A tryptophan near the C-terminus of the SOS operon TUM protein, from Escherichia phage 186, marks one side of a site built from helices, strands and loops. The starting design is a 64-residue minibinder that lays two helices against this site.

Target: MDRELNEHVMIERVEMIARLTAEGTCQERDREIALNLIAEIARGNLMKNNNFSVVFSAPPVGETFAKEGKVKVNITLDKDQKIGQPVIDAFQCELTKRIQSVFPSTRVTVKKGSMTGVELMGFDKDSDREALDSILQEVWEDESWR

Starting binder: SNEENNDRLALLKLLLARNFLELRRYLERRKKRPSKETDRKIIKTLKKMFKIIKFIFEVIRRSQ

The two are predicted to dock like this:
Amino acid sequence: MDRELNEHVMIERVEMIARLTAEGTCQERDREIALNLIAEIARGNLMKNNNFSVVFSAPPVGETFAKEGKVKVNITLDKDQKIGQPVIDAFQCELTKRIQSVFPSTRVTVKKGSMTGVELMGFDKDSDREALDSILQEVWEDESWR
Amino acid sequence: SNEENNDRLALLKLLLARNFLELRRYLERRKKRPSKETDRKIIKTLKKMFKIIKFIFEVIRRSQ
Repeated sequence: MDRELNEHVMIERVEMIARLTAEGTCQERDREIALNLIAEIARGNLMKNNNFSVVFSAPPVGETFAKEGKVKVNITLDKDQKIGQPVIDAFQCELTKRIQSVFPSTRVTVKKGSMTGVELMGFDKDSDREALDSILQEVWEDESWR
Repeated sequence: SNEENNDRLALLKLLLARNFLELRRYLERRKKRPSKETDRKIIKTLKKMFKIIKFIFEVIRRSQ
């Protein structure tokens, strides 16, 4: 109960700061500070909540593939979420189908690991990354594949 | 059911992780070359993250 109230207050604070930053006449330095603070508040509250075990990690710098015509989407699901293997397999199948319909040469992998992660390799254009994000959102919203 | 909520939560966390990585990418771009376009993308990404966080808390609240 105390956790639920604290989470609501934190969400309202983050929304207010984001709205004021977006709509206000902040100096550029102040806007950067506010946006970084909001990101850290959101990350910190999610990481420290016992019901959230989300850890974000960056891909290793020296292992990025920049080969022509070869692209990867690597997804790691938190093993502590207790997701059933049939759901993981269905997710990988559906995600692979939708991604390859737009980016035919893409290798998609989904595995269990110590933290939730998404790695996009070979998707340098903003438009390509946005298309992949839209596909992920659509798979989440469409519950028919589960 | 708890299994459906666990699946939804895992996918919501995946979406959040993706948006957070994009936010970090735009923030790094902003450091090197501030622009209104980059600021718009940062704000858009933040709005998506707030919506996802609300859904995460709603799923958790309903499972209690």

All structures and outcomes here are computed rather than measured, with each effect drawn from a comparison of predicted interfaces. Each round applies its swaps to the baseline, the best design so far, and they carry forward only if the variant outranks it.

## Round 1: D7E/R8E/R29Q

Binder D7 rests on target V87, while binder R8 and R29 form salt bridges with target E143 and D126. When introduced into this binder, the swaps have essentially no effect on predicted binding. The new E7 pairs with target R146, which may offset the loss of both arginine bridges.

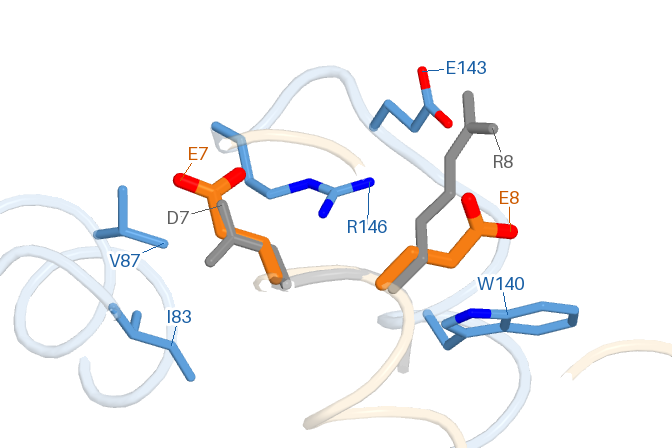
D7E/R8E beside target V87, W140, E143 and R146, with old side chains gray, new ones orange and target residues blue. In every panel, a dashed line is a polar contact in that particular model; the description keeps to bonds found in a majority of the models.

## Round 2: E22S/F50L/K54Y

Binder E22 pairs with target R129, binder F50 lies against target V14, E15, A18 and I38, and binder K54 grazes target I11. Predicted affinity after these swaps is reduced. The variant cannot be placed reliably on the target, so contacts offer no explanation.

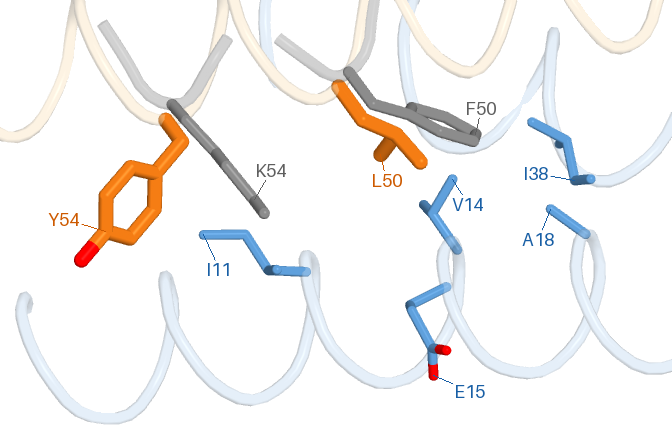
F50L/K54Y with target I11, V14, A18 and I38.

## Round 3: K13W/L15W/R24M

Binder K13 touches target F52, V54 and Q81, binder L15 meets target L136, Q137 and W140, and binder R24 skims target A58. The variant shows reduced predicted binding. W13 now touches only target N50, W15 loses target L136, and M24 finds target R43. Binder L14 also loses target T116 and V118, suggesting that the bulky rings keep the first helix from seating closely.

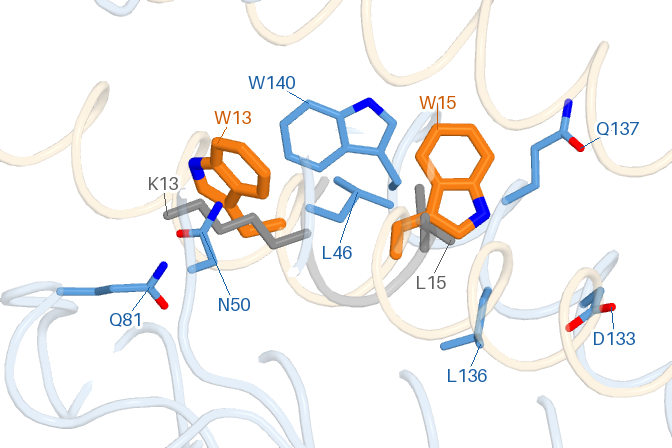
K13W/L15W with target N50, Q81, L136 and W140.

## Round 4: F20V/K31N/R61K

Binder F20 covers target A39, R43 and F56, binder K31 brushes target E32, and binder R61 pairs with target E4. Introduced together, the swaps impair predicted binding. The binder shifts, V20 touches target F52 instead, and N31 and K61 have no stable partners. Either the smaller side chain at 20 or the lost salt bridge could be responsible.

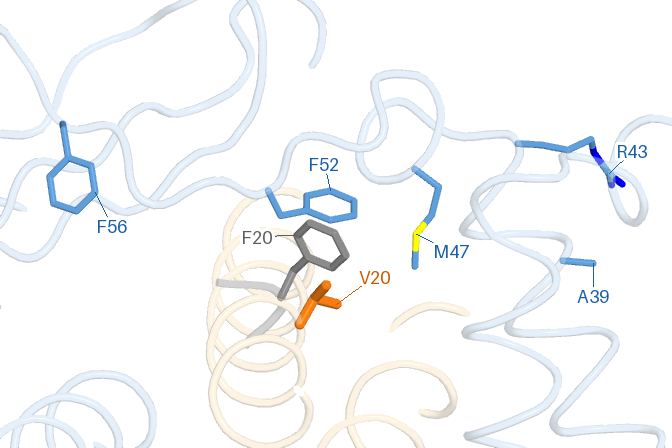
F20V with target A39, R43, F52 and F56.

## Round 5: F20L/E22I/F50Y

Binder F20 and F50 sit on the patches around target F56 and A18, respectively, and binder E22 bridges to target R129. Predicted affinity after the swaps is greatly reduced. No dependable bound arrangement emerges, so the cause stays open. This variant and the one in round 2 both alter positions 22 and 50, but neither separates them.

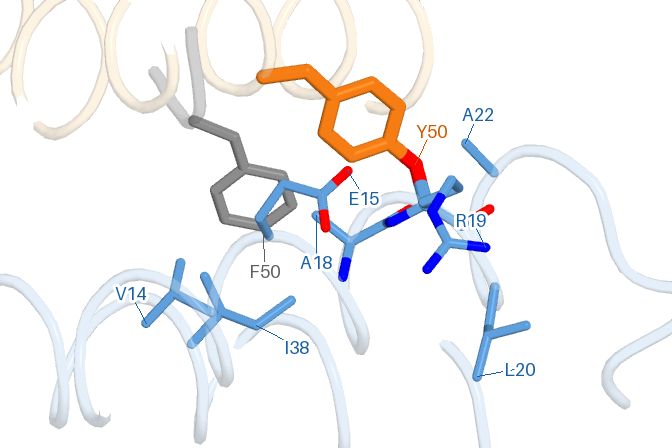
F50Y with target V14, E15, A18 and I38.

## Round 6: L14I/R18Y/L21Q

Binder L14 contacts target I75, F91, T116 and V118. Binder R18 lies across target V118, L120 and L136, pairing with D133 but sitting near the target's positive R129. Binder L21 only grazes target S57 and V118. The variant shows greatly improved predicted binding and becomes the baseline.

In a shifted pose, I14 meets target I75, L77 and F91. Y18 nestles among target V118, L120, L132, D133 and L136 and hydrogen-bonds to the backbone of target R129. Q21 touches target V55 and F56 and hydrogen-bonds to the backbone of target V118. Tyrosine plausibly suits this largely nonpolar pocket better than arginine while removing a charge repulsion, and glutamine adds a polar anchor. The gain belongs to the swaps as a set.

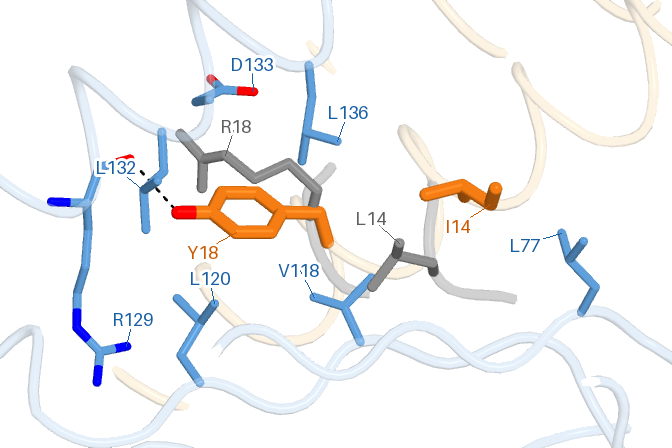
L14I/R18Y with target L77, V118, L120, R129 and L136.

## Round 7: Y18F/Y26R/F57Y

Binder Y18 bonds to the backbone of target R129, binder Y26 skims target D126, and binder F57 has no stable partner. When introduced into the baseline, these swaps impair predicted binding. The pose moves, and F18 keeps the pocket but lacks the hydrogen bond. R26 pairs with target D126 near the like-charged R129, and Y57 reaches target E7 and the N45 backbone. The missing hydroxyl is a likely contributor, though the added repulsion may also matter.

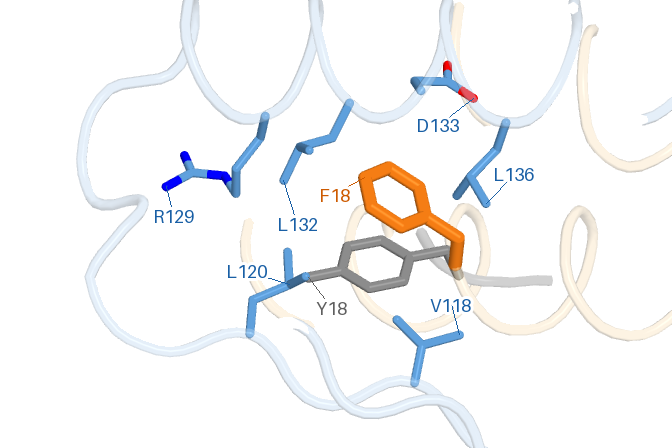
Y18F with target V118, L120, R129 and L136.

## Round 8: I14K/R25E/L27Y

Binder I14 sits among target I75, L77 and F91, binder R25 pairs with target D126, and binder L27 makes no lasting contact. Predicted affinity after the swaps falls sharply. The modelled placement is unreliable, but general chemistry casts suspicion on I14K, since burying a charge among hydrocarbon side chains is costly.

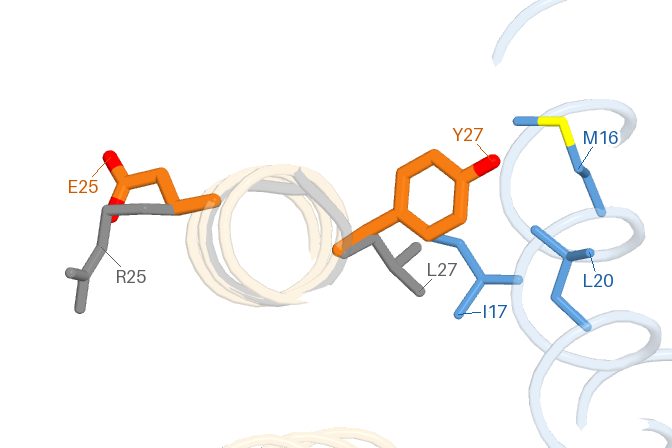
R25E/L27Y with target M16, I17 and L20, the old binder overlaid on the new pose.

## Round 9: D7E/L11K

Binder D7 touches target V87, and binder L11 sits among target F91, W140 and W145. The variant shows greatly reduced predicted binding. The binder moves, with E7 still on target V87, while K11 loses target W140 and hydrogen-bonds to target S144. Since D7E was part of the neutral set in round 1, the likelier cause is a charged lysine in an aromatic cluster.

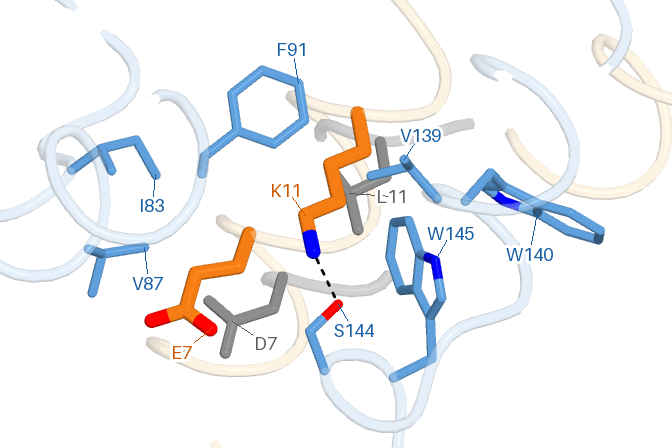
D7E/L11K with target V87, F91, W140, S144 and W145.

## Round 10: A10Y/E28L/F55M

Binder A10 touches target Q81, binder F55 leans on target W140, and binder E28 has no regular contact. Introduced together, the swaps severely impair predicted binding. Y10 reaches target L77, I83 and the D78 backbone, M55 moves to target E141, and L28 stays free. The pose shifts and binder L11 loses target F91 and W140, so the larger residue at 10 may be levering the helix out of the aromatic cluster.

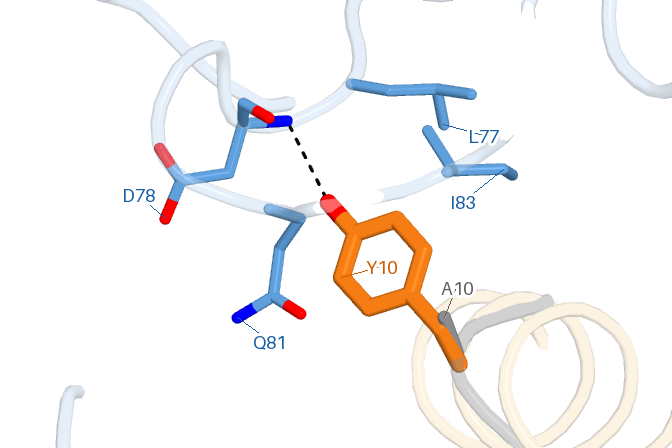
A10Y with target L77, D78, Q81 and I83, the old binder overlaid on the new pose.

## Round 11: D7Y/R25E/L46W

Binder D7 meets target V87, binder R25 bridges to target D126, and binder L46 touches target I38. Predicted affinity after the swaps is slightly reduced. Y7 adds target W145 and R146, E25 pairs with target R129, and W46 spreads over target V14, I17, I38 and I41. Losses elsewhere may outweigh these additions: binder I14 leaves target F91, and binder Y18 leaves target V118.

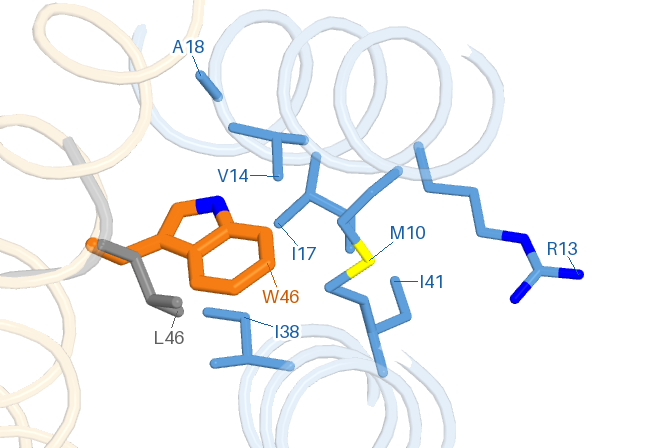
L46W with target V14, I17, I38 and I41, the old binder overlaid on the new pose.

## Round 12: K41E/L46I

Binder K41 forms a salt bridge with target D126, and binder L46 rests on target I38. The variant shows much weaker predicted binding. In the altered pose, E41 lies near target E130, I46 touches target V14, and binder N19 loses its hydrogen bond to target D133. Reversing a charge beside this acidic stretch is the likelier cause, although L46I cannot be excluded.

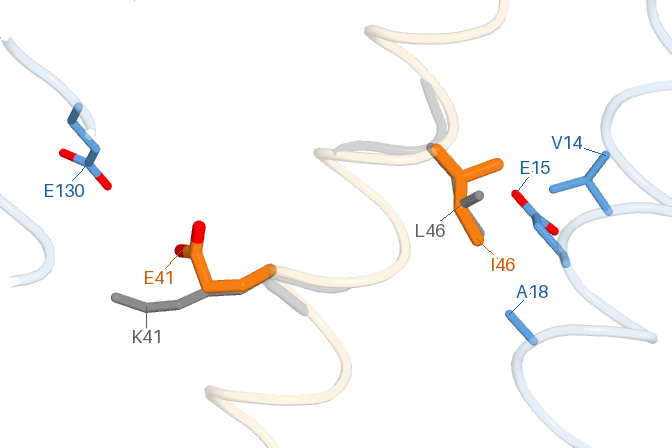
K41E/L46I with target V14, A18 and E130, the old binder overlaid on the new pose.

## Round 13: N6D/L11F/E22Q

Binder N6 touches target K82, binder L11 occupies the aromatic cluster, and binder E22 pairs with target R129. When introduced into the baseline, the swaps leave predicted binding about the same. D6 keeps its partner, F11 holds the cluster and adds target I83, V87 and R146, and Q22 touches target R129 without a salt bridge. The cluster appears to accept a larger nonpolar residue, though gains and losses could be cancelling.

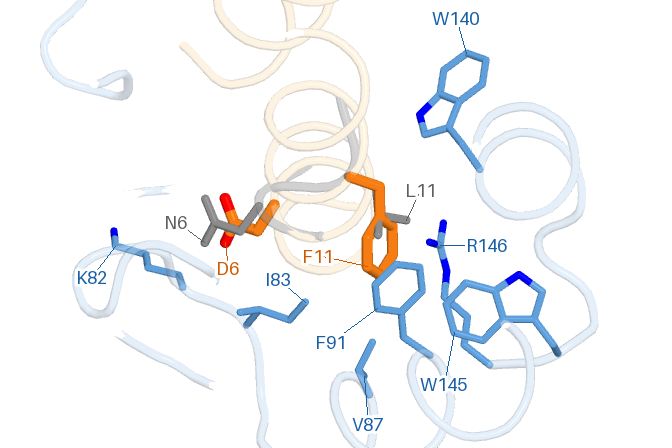
N6D/L11F with target K82, F91, W140 and W145, the old binder overlaid on the new pose.

## Round 14: Y18Q/Q21I/F57L

Binder Y18 and Q21 bond to the target backbone at R129 and V118, while binder F57 lacks a consistent contact. Predicted affinity after the swaps is reduced. The binder shifts and both hydrogen bonds disappear. Q18 retains target V118, L120 and L136, I21 touches target V118, and L57 finds target G44, N45 and L46. As in round 7, the result suggests that bonds to the target backbone matter.

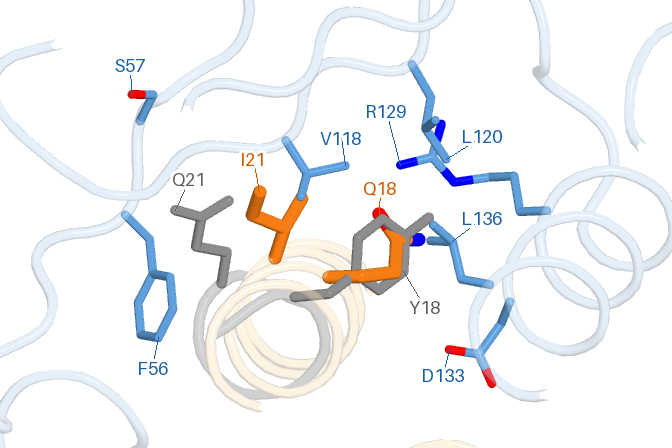
Y18Q/Q21I with target F56, V118, L120 and R129.

## Round 15: R8E/D39I

Binder R8 pairs with target E143 but lies near the target's positive R146, and binder D39 has no stable partner. The variant shows slightly improved predicted binding and becomes the baseline. E8 hydrogen-bonds to target W140, I39 makes no lasting contact, and binder I42 picks up target L35. Relief of repulsion may help, but R8E brought no net gain with different companions in round 1.

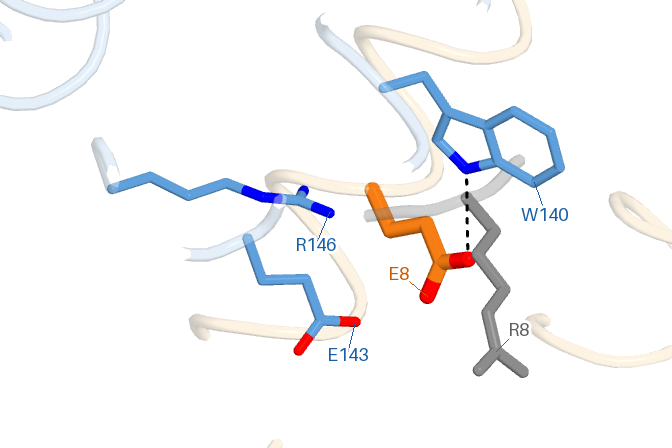
R8E with target W140, E143 and R146.

## Round 16: D7I/L27I/R30F

Binder D7 touches target V87, binder L27 brushes target L35, N36 and A39, and binder R30 pairs with target E32. Introduced together, the swaps slightly improve predicted binding and are carried forward. The pose adjusts, with I7 against target I83, V87 and R146, F30 against target R31 and L35, and I27 still making only glancing contact. Added nonpolar packing at both ends of the first helix probably outweighs the lost salt bridge.

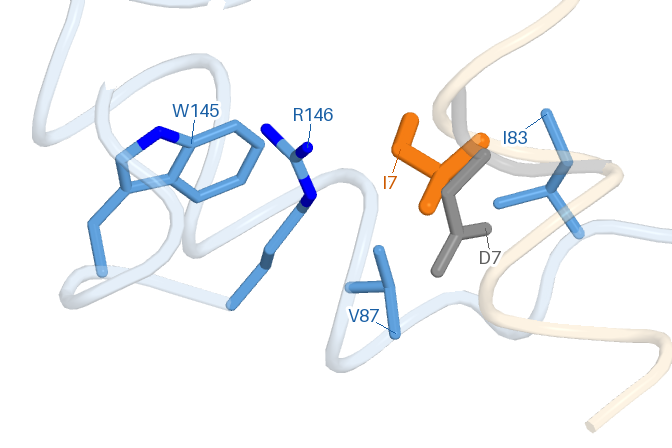
D7I with target I83, V87 and R146, the old binder overlaid on the new pose.

## Round 17: F20L/K54R

Binder F20 rests on target F56, and binder K54 grazes target E7. Predicted affinity after the swaps is essentially unchanged, and the baseline stands. L20 touches target L46, V54 and F56, while R54 has no stable partner. Leucine seems sufficient here, hinting that the loss in round 5 arose from the other swaps or the earlier pose.

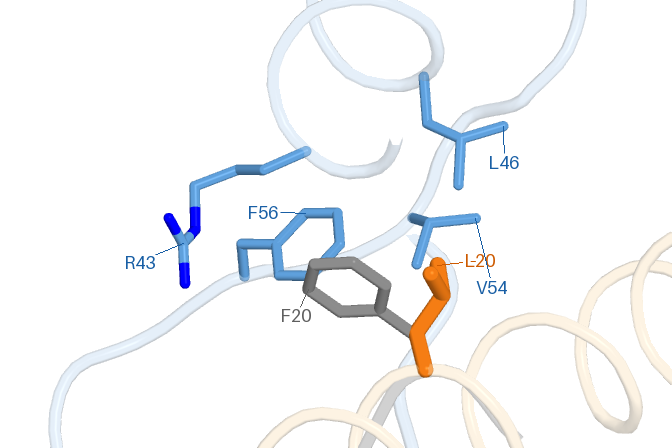
F20L with target R43, L46, V54 and F56.

## The best design and what the predictions favor

The best design comes from round 16 and ranks far above the start in predicted binding. It carries D7I/R8E/L14I/R18Y/L21Q/L27I/R30F/D39I.

Final binder: SNEENNIELALLKILLAYNFQELRRYIERFKKRPSKETIRKIIKTLKKMFKIIKFIFEVIRRSQ

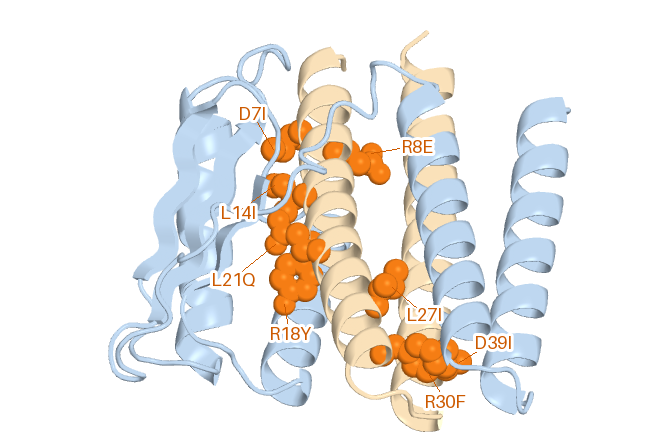
The whole final complex, with the target pale blue, the binder pale orange and side chains that differ from the start as orange spheres.

The binder's first helix carries most of the modelled interface, although grouped swaps make each positional preference an inference. The predictions favor leucine or phenylalanine at binder position 11, against target F91, W140 and W145, and an aliphatic residue such as isoleucine at 14, against target I75, L77 and F91. They favor tyrosine at 18, filling the pocket by target L120 and L136, and glutamine at 21, each hydrogen-bonding to the target backbone.

Around this core, the predictions lean modestly toward nonpolar residues at binder positions 7 and 30, and accept phenylalanine or leucine at 20. On the second helix, they support keeping K41 opposite target D126 and E130 and, less certainly, keeping binder F50 and F55.

They disfavor lysine at binder positions 11 and 14, an acid at 41, and large aromatic rings at 10, 13 and 15. Extra contacts at the rim are not expected to pay off when they draw binder positions 11, 14 or 18 out of their pockets.